User: Here is a nanobody designed against a DUF600 family protein from an unclassified Agarivorans.

Target: MDQNSVELLQKIFEIIDSDLSSKGFDYLRFEYSCLRWDGLGMKECSLTFHDDEGLHEDCSIEDHKIHFLFDDLHREMKDRGEDWKSCFIIFEQGKVKTRFGYEENPPPW

Starting binder: QVQLQESGGGLVQAGGSLRLSCAASGSTSSFLGAGWYRQAPGKQREFVAISFGGSPRYAGSVKGRFTISRDNAKNTVYLQMNSLEPEDTAVYYCNVVVINEEYWGQGTQVTVSA

Modelled complex:
Amino acid sequence: MDQNSVELLQKIFEIIDSDLSSKGFDYLRFEYSCLRWDGLGMKECSLTFHDDEGLHEDCSIEDHKIHFLFDDLHREMKDRGEDWKSCFIIFEQGKVKTRFGYEENPPPW
Amino acid sequence: QVQLQESGGGLVQAGGSLRLSCAASGSTSSFLGAGWYRQAPGKQREFVAISFGGSPRYAGSVKGRFTISRDNAKNTVYLQMNSLEPEDTAVYYCNVVVINEEYWGQGTQVTVSA
Repeated sequence: MDQNSVELLQKIFEIIDSDLSSKGFDYLRFEYSCLRWDGLGMKECSLTFHDDEGLHEDCSIEDHKIHFLFDDLHREMKDRGEDWKSCFIIFEQGKVKTRFGYEENPPPW
Repeated sequence: QVQLQESGGGLVQAGGSLRLSCAASGSTSSFLGAGWYRQAPGKQREFVAISFGGSPRYAGSVKGRFTISRDNAKNTVYLQMNSLEPEDTAVYYCNVVVINEEYWGQGTQVTVSA
């Protein structure tokens, strides 16, 4: 993965961590997903995380810059032949992993 | 590439204190944060503390007793451990958090006697 894409992912991670921390969550694990339907001009992003209280699903991030960062990430990777349709950022056990899917997503309806 | 070297472990009586250090060398300009994990014999590695440059987070079993800190000038992460209990006995590992990469130290033994 090129340096520009890594820097964009770092900024995205920092937004997620800052949002959870500002809300007082001591998360142990999170998964952030970004699904794209470029033919529809649509994106669907969601956050799921675990803390000592349990599972929190379908959470939102208040800093709207995260959406522009994902668009920048997609453009950066697509320019190098990586036209992903889904992106997952997973934090667990001191590790940050990314996963990209290239198959078209099922319709959102 | 990042290399991590831990120090400061040892034998201490219950109620005592230790300070662990983790010195990072190599390119650290891209890391998001640093953390400490521990592994007792026969158990899986468990989370102790982590810091992403902001407010640190701690495992419930160590809150109020352990403090993670960083000295960016020395590229060093610390774990101050106070009020140690025999249940804190483990090999302690530091790590640095980097996207899609894993960097861990070799571990330092902490033994807390009753």

How does it sit?

Model: In CDR1, Ser30 and Leu32 meet the target helix around Gln10 and Phe13. In CDR2, Phe52 rests against target Phe13 and Phe91, while Arg57 forms a salt bridge with target Asp17. CDR3 follows a target strand, with Asn100 hydrogen-bonding to target Val96 and Thr98, and Glu102 pairing with target Lys95.

These structures and all effects on binding are predictions, plausible but unmeasured. Numbering is sequential along each chain, not by an antibody scheme.

User: What does the first trial, S30D/L32I/N100Y, do?

Model: Predicted binding is greatly reduced. No reliable pose emerges, so the cause is uncertain, though tyrosine may be too bulky to reproduce binder Asn100's hydrogen bonds to the strand.

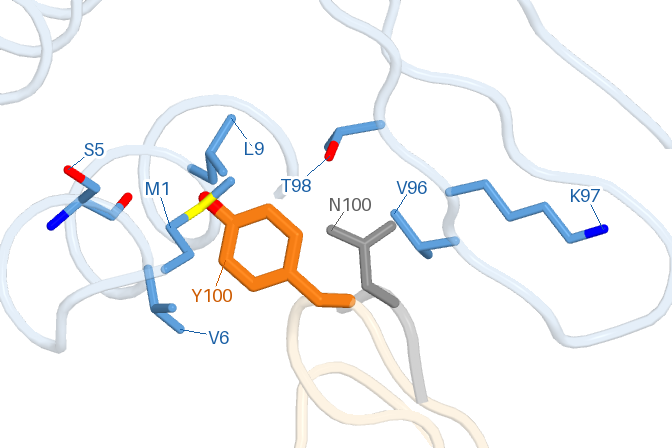
N100Y overlaid on the earlier pose near target Val96, Lys97 and Thr98, with the old side chain gray, the new one orange and target residues blue. Dashes in these pictures mark polar contacts in a single prediction; the text follows the consensus of the predictions, so the two can differ.

User: And S30N/I99V?

Model: It sharply reduces predicted binding. Binder position 30 loses its backbone hydrogen bond to target Gln10, and the shorter Val99 keeps target Leu9 but trades Val96 for Thr98. Either change could loosen the fit.

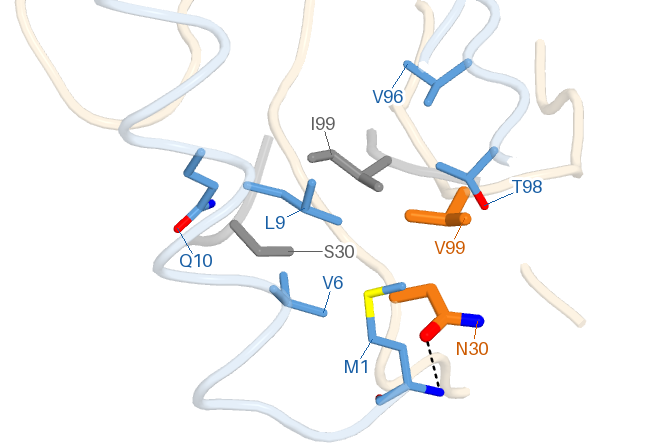
I99V and S30N beside target Leu9, Gln10, Val96 and Thr98.

User: What about L32S/R57Y/E102S?

Model: Predicted binding is much reduced, with no dependable placement. The edits remove a hydrophobic contact with target Phe13 and the charges that paired with target Asp17 and Lys95, probably weakening several anchors together.

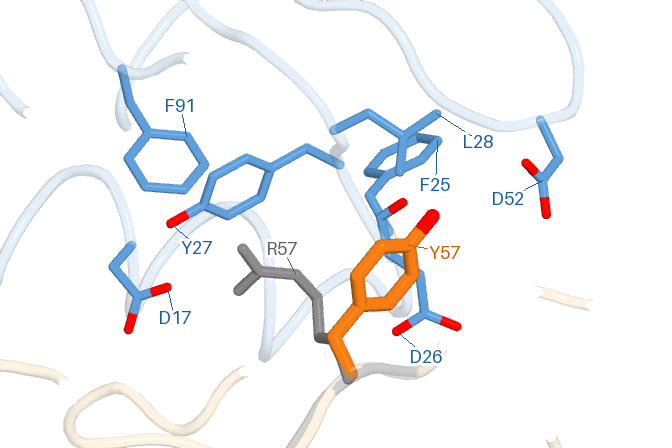
R57Y overlaid on the earlier pose near target Asp17, Asp26 and Tyr27.

User: How does S30H/L32H fare?

Model: Predicted binding is strongly reduced, and the pose is uncertain. A polar histidine may cover target Phe13 less well than binder Leu32 did.

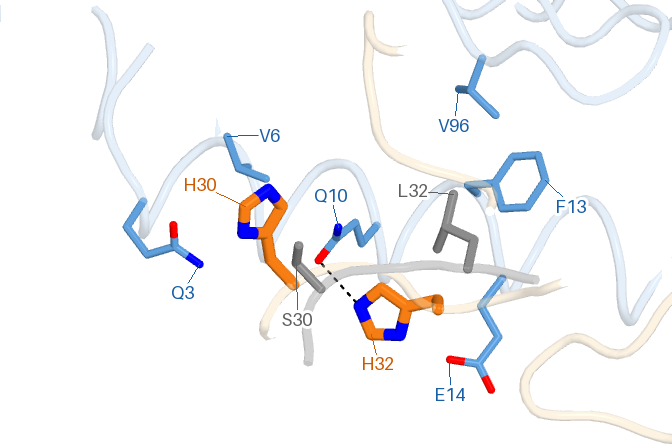
L32H and S30H near target Gln10 and Phe13.

User: And I50L/V97T/N100Y?

Model: These greatly reduce predicted binding, and the pose shifts. Binder Leu50 still meets target Phe91, but Thr97 only grazes target Val96. Binder Tyr100 reaches target Glu82 and Phe100, abandoning the strand hydrogen bonds that may have held the loop in register.

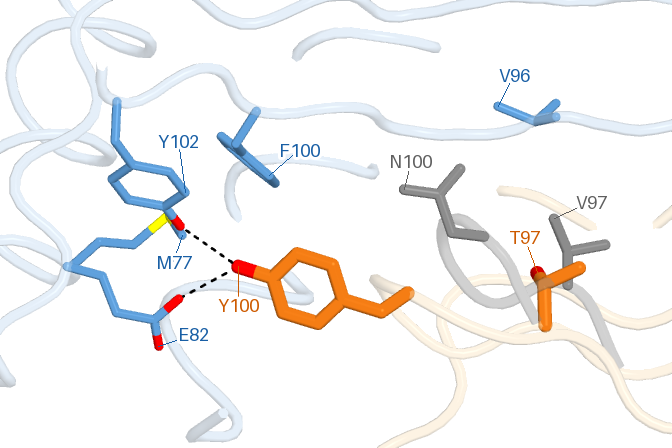
N100Y and V97T near target Glu82, Val96 and Phe100, with the old binder overlaid on the new pose.

User: What happens with G53S/G54S?

Model: Predicted binding is improved, making this the incumbent, the design that further edits build on. Neither glycine had a lasting contact, whereas binder Ser53 brushes target Glu14 and Ser54 hydrogen-bonds to target Asp17. Small hydroxyl groups plausibly suit this acidic stretch of helix.

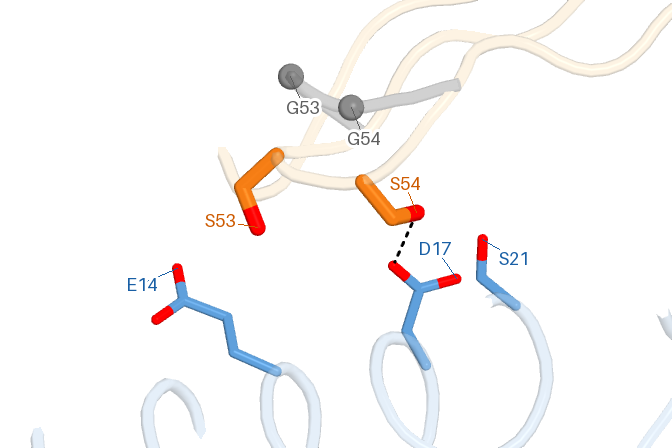
G54S and G53S beside target Glu14, Asp17 and Ser21.

User: What of S30E/S55Q/E102T?

Model: Predicted binding is greatly reduced. Binder Glu30 loses the bond to target Gln10 and lies near target Glu7, where repulsion is likely. Binder Thr102 cannot form the salt bridge to target Lys95, while position 55 still only skims target Ser21.

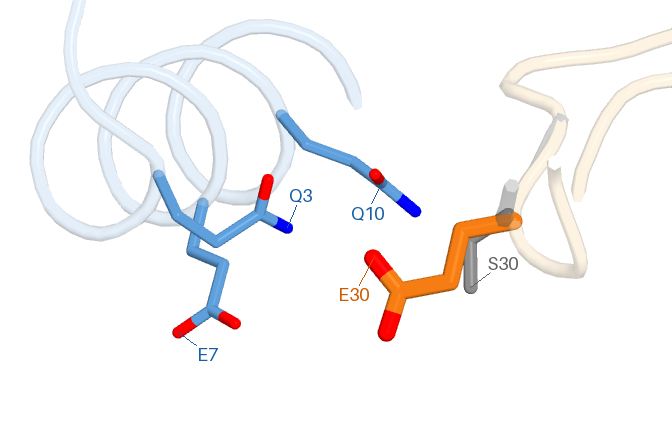
S30E near target Gln3, Glu7 and Gln10.

User: And R57K/N100D?

Model: This pair reduces predicted binding. Binder Lys57 keeps the bridge to target Asp17 and gains a bond to Ser21, but loses the target's Asp26 contact and Tyr27 backbone bond. Those losses may matter, since binder Asp100 preserves the strand hydrogen bonds.

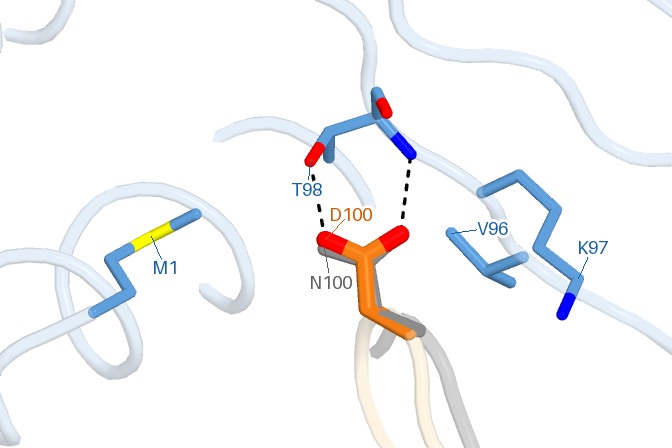
N100D beside target Val96, Lys97 and Thr98.

User: How about N95L/I99Q?

Model: Predicted binding is severely reduced, without a trustworthy pose. Leucine cannot replace binder Asn95's hydrogen bond to the target Gly94 backbone, and glutamine may be too polar where binder Ile99 met target Leu9 and Val96.

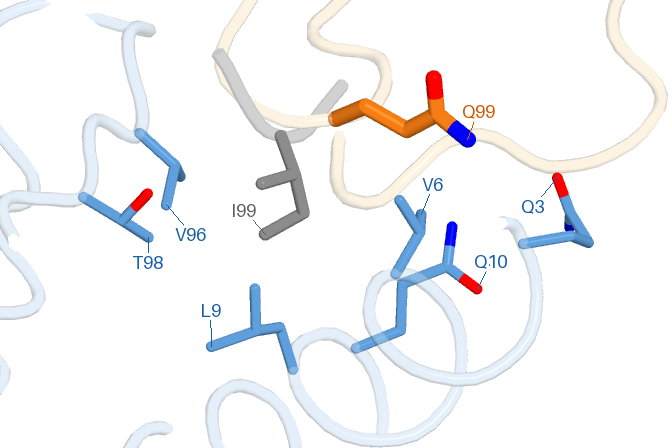
I99Q overlaid on the earlier pose near target Val6, Leu9 and Val96.

User: And F52E/N100A?

Model: Predicted binding is again much reduced, and placement is unresolved. Binder Glu52 would bring charge to target Phe13 and Phe91, while Ala100 has no side-chain group to bond with target Thr98.

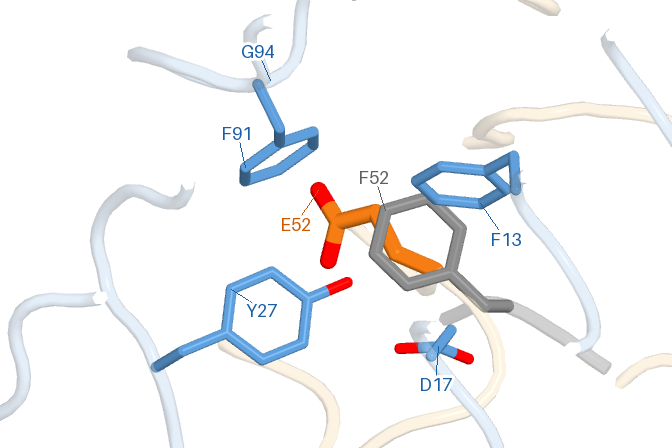
F52E near target Phe13, Asp17 and Phe91.

User: What does P56T do?

Model: It improves predicted binding and joins the incumbent. Neither residue makes a sustained target contact, so the effect seems indirect, perhaps a freer loop. Binder Ser55 takes over from Ser54 in bonding to target Asp17, Arg57 adds a bond to target Tyr27, and Phe47 settles against target Leu28.

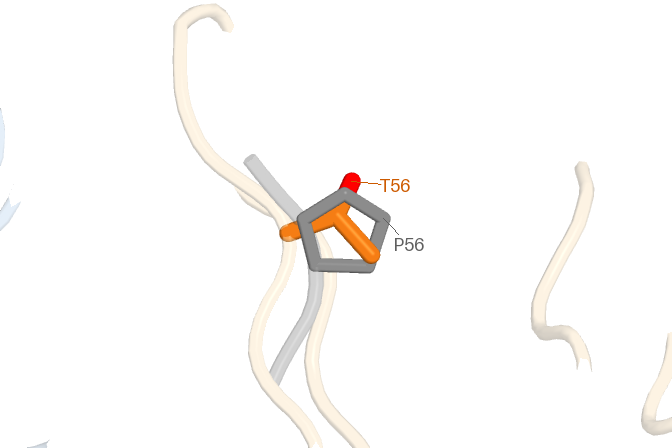
P56T, with no target residue near enough to draw.

User: And F52G/E101P?

Model: Predicted binding is sharply reduced, with no convincing pose. Glycine removes the ring that covered target Phe13 and Phe91. Binder Glu101 only brushed target Val96, but proline there might distort CDR3.

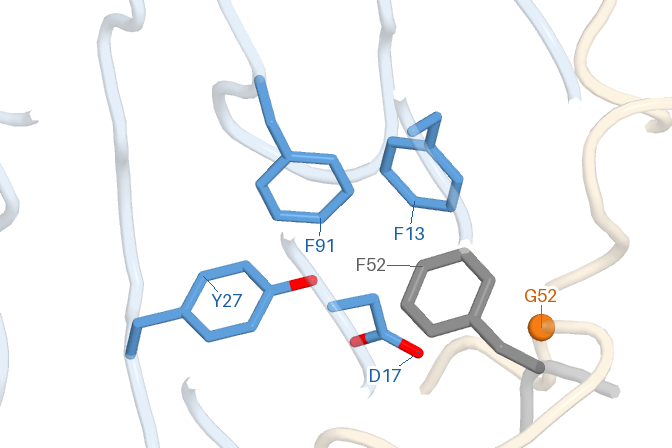
F52G near target Phe13, Tyr27 and Phe91.

User: What about R57K alone?

Model: Predicted binding is reduced. The salt bridge moves from target Asp17 to Asp26, and the lysine meets target Phe91 but keeps only the backbone hydrogen bond to Tyr27. Arginine's broader head may link these sites better in this setting.

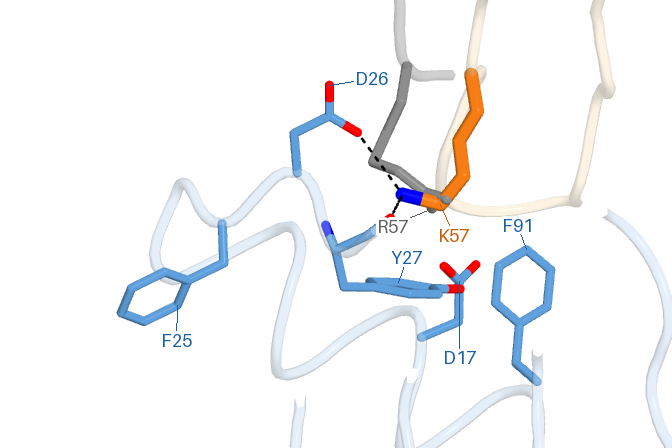
R57K among target Asp17, Asp26, Tyr27 and Phe91.

User: And L32Q/F52L?

Model: Together they reduce predicted binding. Binder Gln32 retains the helix contacts and adds a bond to the target Gln10 backbone, but Leu52 falls short of target Phe91. That gap, or the loss of binder Glu102's salt bridge, may outweigh the gain.

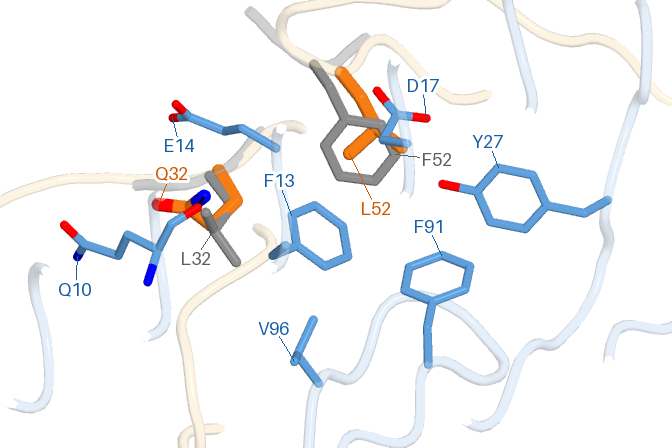
L32Q and F52L beside target Gln10, Phe13 and Phe91.

User: How does R57K/V97P/N100D fare?

Model: Predicted binding is improved, and all three edits enter the incumbent. Binder Lys57 again pairs with target Asp26, and Pro97 touches target Gly94 more lightly than valine did. Binder Asp100 keeps the strand bonds and adds a backbone bond to target Lys97, while the backbones of binder Ser29 and Phe31 engage target Gln10.

R57K reduced predicted binding alone, and also with N100D before Thr56 was present. Proline may therefore shape CDR3 to suit this combination, but no trial isolates it.

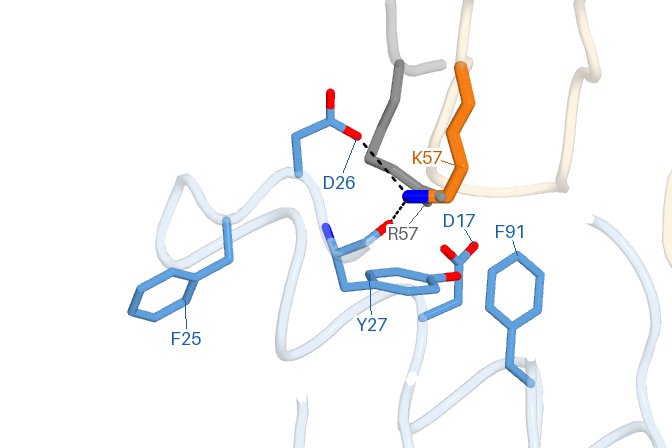
R57K near target Asp17, Asp26, Tyr27 and Phe91.

User: What happens with F52W/K57V?

Model: Predicted binding is greatly reduced. Binder Trp52 reaches further, to target Gly94 and Val96, but Val57 loses the salt bridge to target Asp26 and the bond to Tyr27. The larger ring apparently fails to compensate, or itself fits poorly.

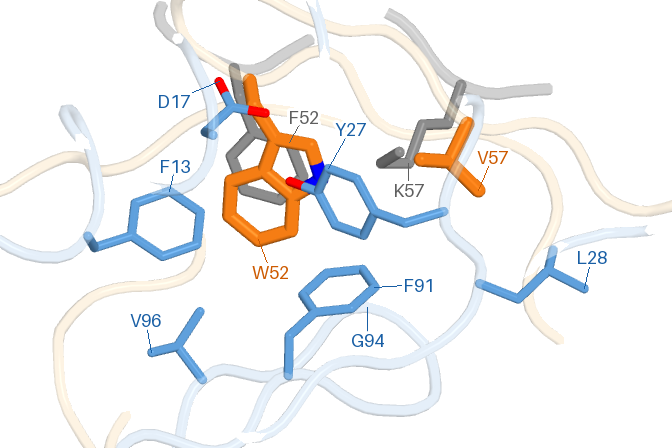
F52W and K57V near target Phe13, Tyr27, Phe91 and Val96.

User: And S30V/P97V/D100E?

Model: These strongly reduce predicted binding. Binder Val30 gains a backbone bond to target Gln10, but its neighbours Ser29 and Phe31 lose theirs. Binder Val97 makes only glancing contact, and Glu100 loses the backbone bond to target Lys97. Both loops may sit less snugly.

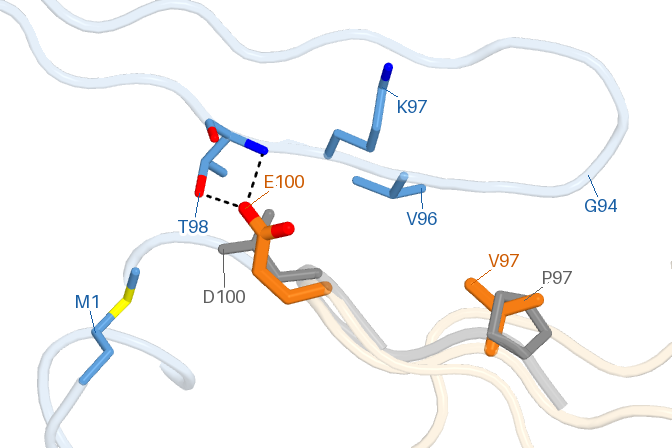
D100E and P97V beside target Gly94, Val96, Lys97 and Thr98.

User: What about S30K/F31L/P97G?

Model: Predicted binding is much reduced. Binder Lys30 reaches target Gln3 and Gln10, but positions 29 and 31 lose their bonds to the latter. Binder Gly97 loses touch with target Gly94 and may leave CDR3 too flexible.

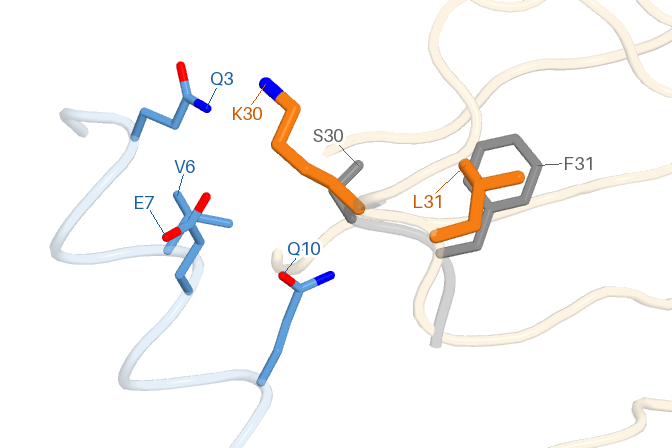
S30K and F31L near target Gln3, Glu7 and Gln10.

User: And L32I/I99F?

Model: Predicted binding is sharply reduced. Binder Ile32 loses target Gln10, while Phe99 leaves target Val6 and Gln10 for Phe13, Ile89, Val96 and Thr98. Its bulk may disturb neighbouring Asp100, which loses its backbone bond to target Lys97.

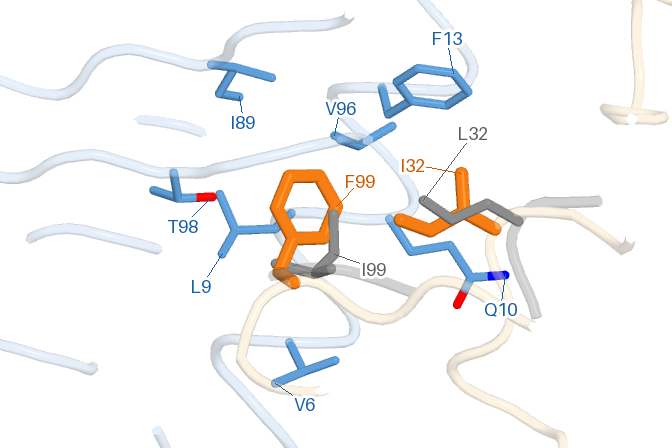
I99F and L32I among target Leu9, Gln10, Phe13 and Val96.

User: Which design is best overall?

Model: The incumbent carrying G53S/G54S/P56T/R57K/V97P/N100D. Its predicted binding is greatly improved over the start, and its interface is modelled with confidence.

Final binder: QVQLQESGGGLVQAGGSLRLSCAASGSTSSFLGAGWYRQAPGKQREFVAISFSSSTKYAGSVKGRFTISRDNAKNTVYLQMNSLEPEDTAVYYCNVPVIDEEYWGQGTQVTVSA

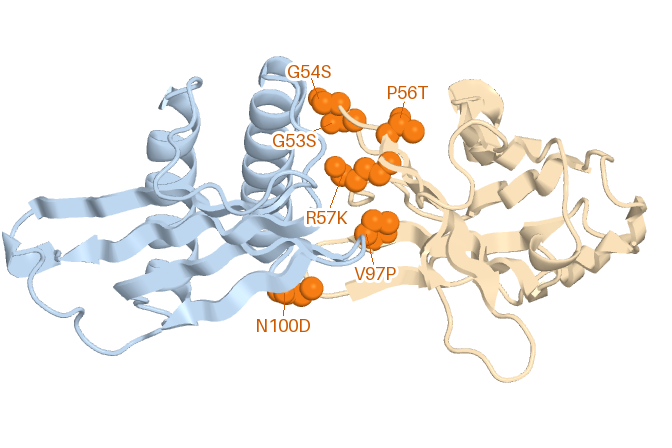
The final complex, with the target pale blue, the binder pale orange and side chains changed from the start as orange spheres.

User: What does this target want from a binder?

Model: The predictions favor a hydrophobic centre: binder Leu32 and Phe52 over target Phe13, with the ring also reaching Phe91, and binder Ile99 against target Val6 and Leu9. Around it, they favor CDR1 backbone bonds to target Gln10, small polar residues at binder 54 and 55 beside target Asp17, a positive charge at binder 57, and binder Glu102 opposite target Lys95. Binder position 100 suits a short side chain that hydrogen-bonds to the strand.

Binder Thr56 appears to help indirectly, while Lys57 and Asp100 are favored only alongside Pro97. Most edits came in groups, so individual blame is tentative, but the predictions argue against shrinking or charging binder 52, putting bulky rings at 99 or 100, making 32 polar, or removing the charges at 57 and 102.